The target is large ribosomal subunit protein bL12 from Parabacteroides distasonis.

Target sequence: MADLKAFAEQLVNLTVKEVSELATILKEEYGIEPAAAAVAVAGPAAGGAAAAAEEKTSFDVVLKAAGANKLAIVKLVKELTGLGLKEAKDMVDSAPSAIKEGIAKADAEAMKKQLEEAGAEVELK

Starting antibody Fv, numbered sequentially along each chain: VH: QVQLVQSGAEVKKPGASVKVSCKAFGYSPTSLYMHWVRQAPGQGLEWVGWINTLFGTTNYAQKFQGRVTMTRDTSISTAYMELSRLRSDDTAVYYCARELLNEGSEWIWGQGTMVTVSS VL: DIQMTQSPSSVSASVGDRVTIACRASESIELGLNWYQQRPGKAPQLLIYAASNLASGVPSRFSGSGSGTDFTLTINSLQPEDFATYYCQQEIDTRYTFGGGTKLEIK

None of these binders has been made or assayed; all structures and binding effects are computed.

## Mutant 1

The mutations are Y to D at heavy position 33, N to G at heavy 102 and L to D at light 31. Heavy Y33 rests against target E79, heavy N102 grazes target N69, and light L31 has no stable partner.

Predicted affinity is higher, and this becomes the baseline. Light D31 forms a salt bridge with target K89, while light E30 and E91 gain bridges to target K86 and K75. Heavy D33 and G102 make backbone hydrogen bonds to target E79 and N69. Pairing the lysines probably outweighs the repulsion between heavy D33 and target E79.

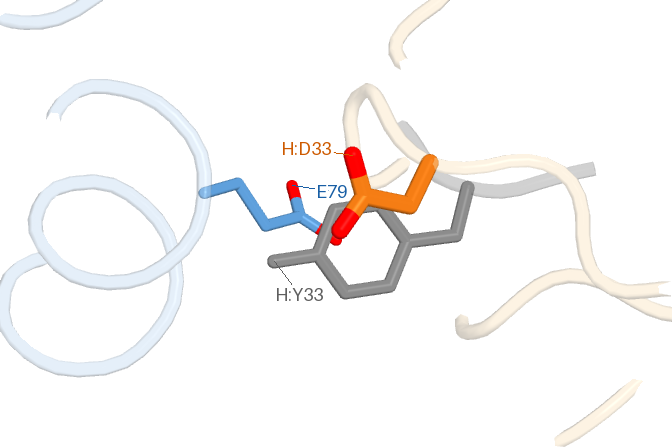
Y to D at heavy 33 is shown beside target E79, with the old side chain gray, the new one orange and the target blue. Only one of the repeated predictions is pictured each time, with dashes for its possible hydrogen bonds; some don't hold up in repeat predictions, and the text doesn't count them.

## Mutant 2

S to G at heavy 31 accompanies I to F at light 92. The serine hydrogen-bonds to target E79; the isoleucine contacts target L85 and K86 and bonds to L85 backbone to backbone.

The calculation slightly favors the pair, which is carried forward. Light F92 keeps the same contacts, heavy G31 loses the hydrogen bond, and light E30 loses its bridge to target K86. These contacts do not explain the gain.

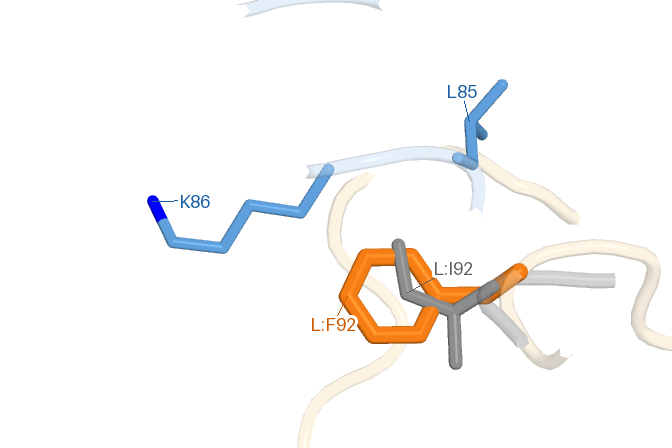
I to F at light 92 is shown with target L85 and K86.

## Mutant 3

This mutant combines E to S at heavy 99, D to Q at light 31 and F to Q at light 92. The two acids pair with target K75 and K89, respectively, and the ring lies against target L85 and K86.

Predicted affinity is far lower. The antibody docks differently, with light Q31 against target K86 and light Q92 making a backbone hydrogen bond to target K78. Losing two salt bridges plausibly unsettles the original arrangement.

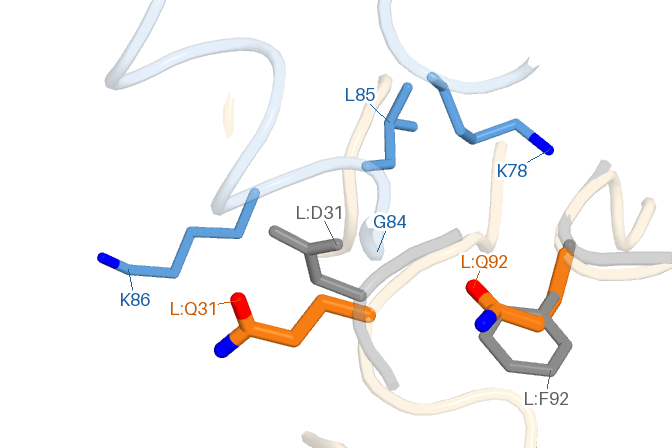
F to Q at light 92 and D to Q at light 31 appear with target K78, G84, L85 and K86.

## Mutant 4

N to R at heavy 52 joins F to V at light 92 and D to E at light 93. Heavy N52 hydrogen-bonds to the backbone of target E79, light F92 contacts target L85 and K86, and the light D93 backbone bonds to target K78.

The set is predicted to diminish binding greatly. No reliable docking emerges, leaving the cause uncertain, though arginine may be too long to replace the asparagine.

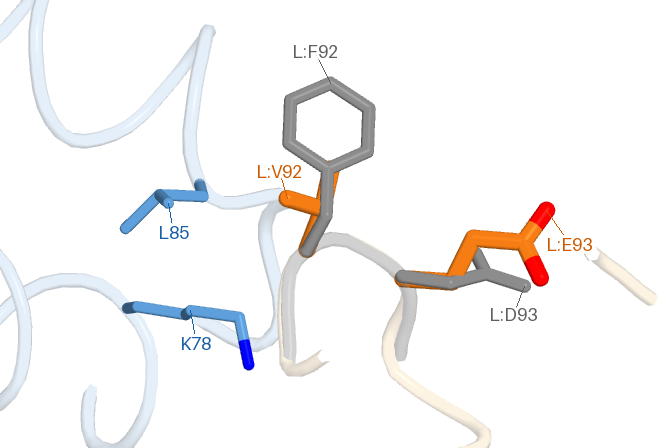
F to V at light 92 and D to E at light 93 appear with target K78 and L85.

## Mutant 5

The mutations are L to Q at heavy 32, D to H at heavy 33 and E to H at light 91. The leucine nestles against target L76, L80 and Q114, the aspartate touches target E79, and the glutamate pairs with target K75.

Predicted affinity decreases sharply. Heavy Q32 and H33 hydrogen-bond to target Q114 and E79, but light H91 lacks the salt bridge, and heavy Q32 and F55 both miss target L80. The new bonds apparently cannot repay those losses.

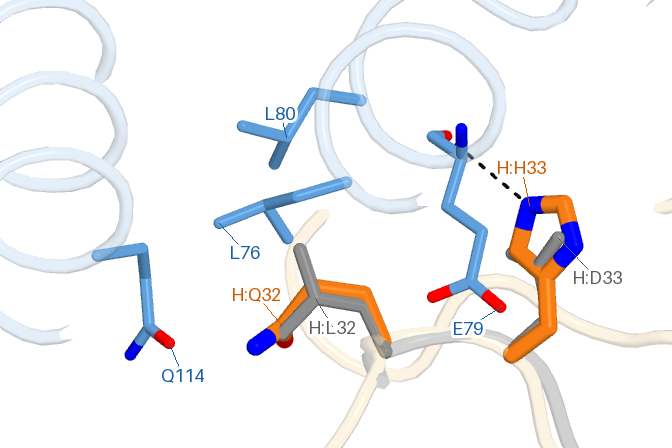
L to Q at heavy 32 and D to H at heavy 33 appear with target L76, E79, L80 and Q114.

## Mutant 6

Two starting residues return: D to Y at heavy 33, beside target E79, and F to I at light 92, against target L85 and K86.

The calculation strongly disfavors this and finds no dependable binding mode. Since mutant 1 accommodates light I92, suspicion falls mainly on heavy 33.

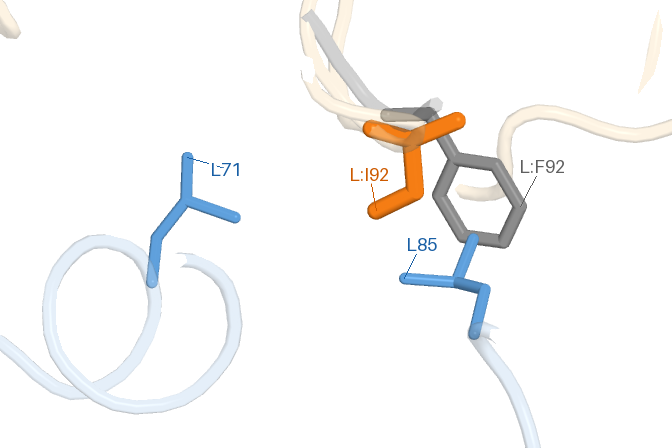
F to I at light 92 is shown with target L71 and L85.

## Mutant 7

Here D to K at heavy 33 comes with E to S at heavy 103 and D to Y at light 31. In that order, the acids touch target E79, brush N69 and pair with K89.

The combination is predicted to be very harmful, and its placement is unresolved. Although lysine might complement target E79, removing three acids probably suits this lysine-rich surface poorly.

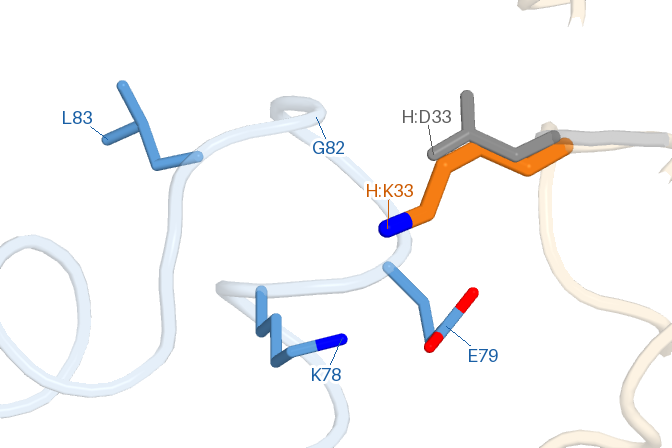
D to K at heavy 33 is shown with target K78, E79, G82 and L83.

## Mutant 8

The mutations are D to F at heavy 33, E to D at light 30 and F to I at light 92. The outgoing residues respectively touch target E79, bridge to K89 and lie against L85 and K86.

Predicted affinity is much lower. The antibody shifts: heavy F33 still meets target E79, but light D30 and I92 have no lasting contacts, and heavy N52 loses its hydrogen bond. The bulky ring may displace the antibody, and the shorter acid may lack reach.

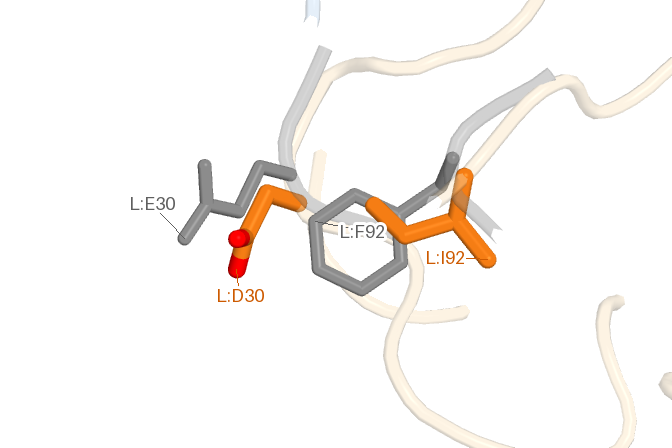
F to I at light 92 and E to D at light 30 appear with no target residue close enough to draw.

## Mutant 9

L to N at heavy 32 is paired with E to L at heavy 103. The original leucine contacts target L76, L80 and Q114, whereas the glutamate only skims target N69.

Predicted affinity decreases. Heavy N32 hydrogen-bonds to target Q114 but leaves both target leucines, and heavy L103 remains peripheral. Lost hydrophobic contact or lost negative charge could contribute.

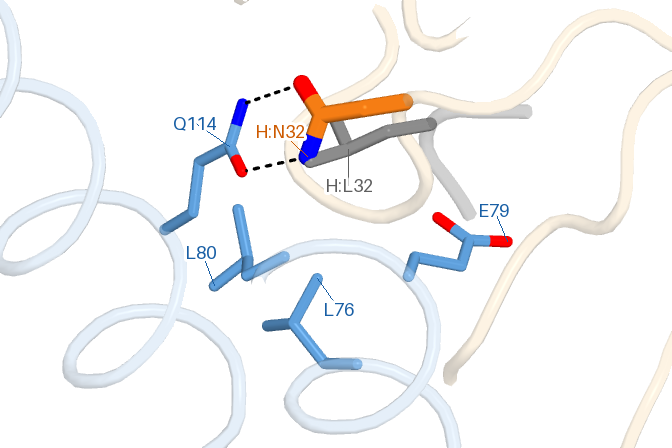
L to N at heavy 32 is shown with target L76, E79, L80 and Q114.

## Mutant 10

The heavy chain takes G to S at position 31, F to N at 55 and G to R at 102. Heavy G31 grazes target E79, heavy F55 presses against target L80, D107 and M111, and the heavy G102 backbone bonds to target N69.

Together they are predicted to diminish binding. Heavy S31 regains its hydrogen bond and heavy R102 keeps the backbone bond, but heavy N55 finds no steady partner. Losing the ring's hydrophobic contact is the likeliest cause.

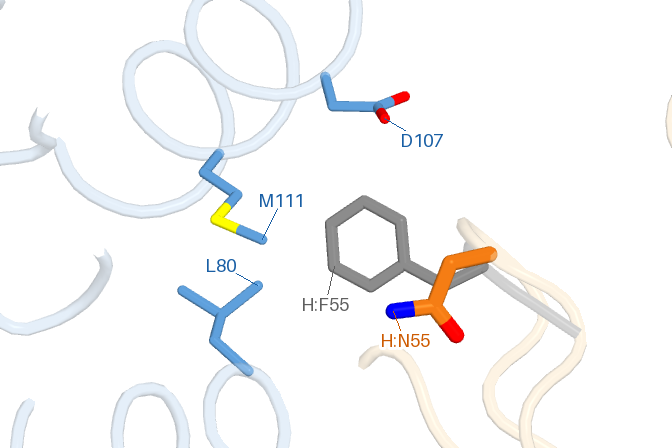
F to N at heavy 55 is shown with target L80, D107 and M111.

## Mutant 11

The heavy mutations are L to R at position 32, W to N at 50 and G to Y at 102. The leucine sits against target L76, L80 and Q114, the tryptophan scarcely reaches target G82, and the glycine bonds to target N69.

Predicted affinity increases slightly, making this the baseline. Heavy R32 forms a salt bridge with target E79, and heavy F55 gains contact with target K100, while heavy N50 and Y102 touch little. The arginine may ease the crowding of acids around target E79, though its effect is not isolated.

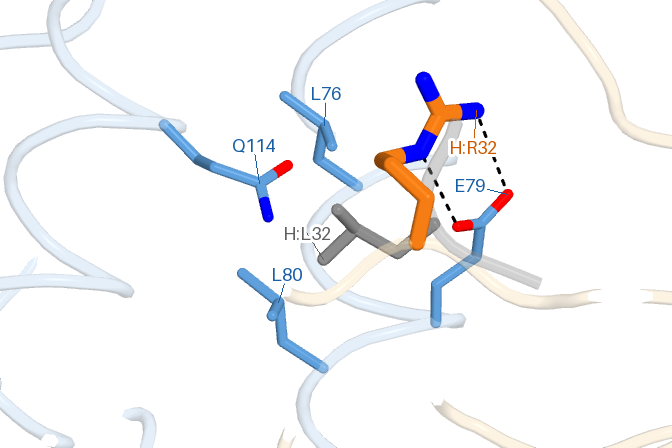
L to R at heavy 32 is shown with target L76, E79, L80 and Q114.

## Mutant 12

D to E at heavy 33 lengthens the acid touching target E79, and Y to L at light 96 replaces a hydrogen-bond partner of target K78.

The calculation disfavors the pair. Heavy E33 retains the aspartate's contacts, but light L96 hardly reaches target K78. The missing hydroxyl may matter, as may the longer acid.

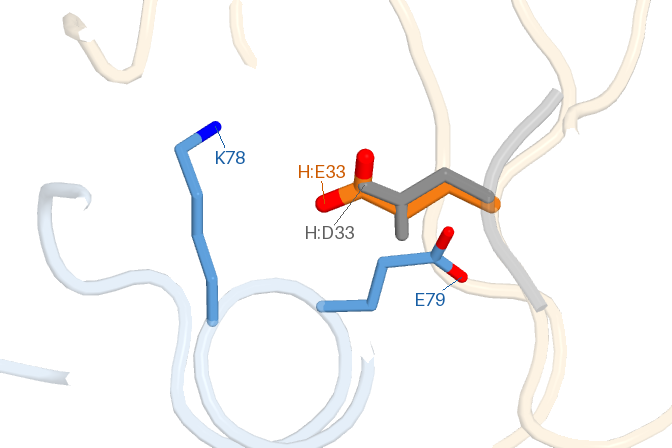
D to E at heavy 33 is shown with target K78 and E79.

## Mutant 13

The heavy chain receives R to L at position 32, D to L at 33 and S to G at 105. The arginine and aspartate both engage target E79; the serine brushes target K75.

Predicted affinity is lower. Heavy L32 recovers its earlier contacts and heavy L33 touches target E79, but the antibody shifts, and heavy E99 and L101 no longer lie against target K75. Hydrophobic contact seems a poor substitute for the polar network here.

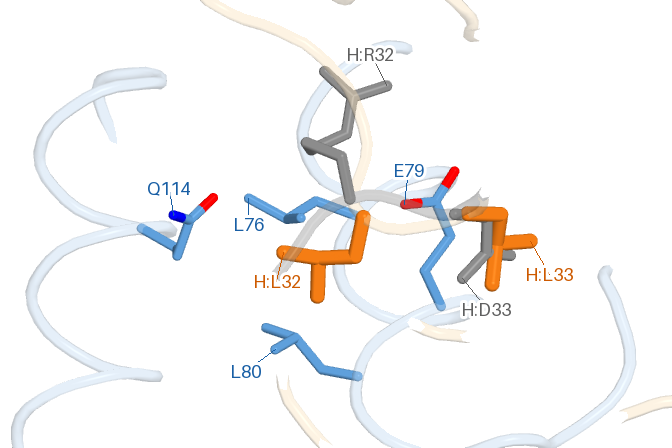
R to L at heavy 32 and D to L at heavy 33 appear with target L76, E79, L80 and Q114.

## Mutant 14

D to N at heavy 33 accompanies F to L at heavy 55. The aspartate's backbone bonds to target E79, and the ring spans target L80, K100, I103, D107 and M111.

A large decrease in predicted affinity follows. Heavy L55 reaches only target D107 and M111. Heavy N33 still touches target E79, but its bond there disappears, as do those of heavy R32 and N52. Both the smaller footprint and the broken network probably contribute.

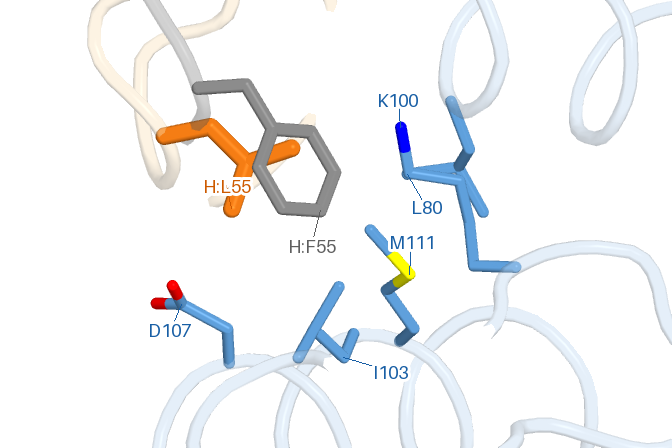
F to L at heavy 55 is shown with target L80, K100, I103, D107 and M111.

## Mutant 15

Three positions revert: G to S at heavy 31, D to Y at heavy 33 and F to I at light 92. The glycine skims target E79, L80 and Q114, the aspartate engages target E79, and the ring contacts target L85 and K86.

The mutant is strongly disfavored by the calculation, with no trustworthy complex to inspect. Because the other two positions have only a slight joint effect in mutant 2, heavy 33 is again the main suspect.

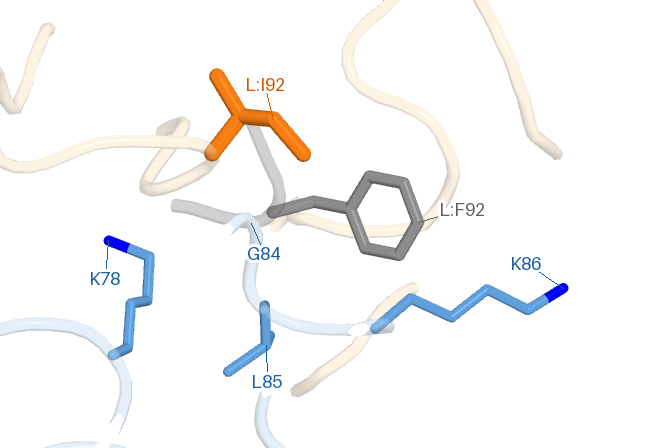
F to I at light 92 is shown with target K78, G84, L85 and K86.

## The resulting design

Mutant 11 is the best overall, with predicted affinity far higher than the start. It carries heavy G31, R32, D33, N50 and Y102, plus light D31 and F92.

Final sequence: VH: QVQLVQSGAEVKKPGASVKVSCKAFGYSPTGRDMHWVRQAPGQGLEWVGNINTLFGTTNYAQKFQGRVTMTRDTSISTAYMELSRLRSDDTAVYYCARELLYEGSEWIWGQGTMVTVSS VL: DIQMTQSPSSVSASVGDRVTIACRASESIEDGLNWYQQRPGKAPQLLIYAASNLASGVPSRFSGSGSGTDFTLTINSLQPEDFATYYCQQEFDTRYTFGGGTKLEIK

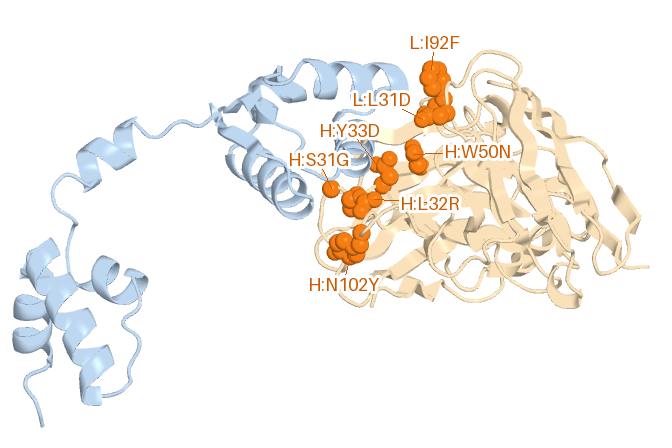
The final complex shows the target in pale blue and the binder in pale orange, with side chains that differ from the start as orange spheres.

The predictions favor acids facing the target's lysines: heavy E99 and light E91 at target K75, and light E30 and D31 at target K89. They favor a large hydrophobic ring at heavy 55 over target L80 and M111, a hydrophobic residue at light 92 against target L85, and a hydrogen-bonding side chain at light 96 for target K78. Around target E79, the preferred set is heavy R32, D33 and N52.

Every mutant replacing heavy D33 is disfavored despite its apparent charge clash, although none changes it alone. The calculations argue against adding bulk there, shrinking heavy F55, placing a neutral amide at heavy 32 or removing the acids that pair with lysines.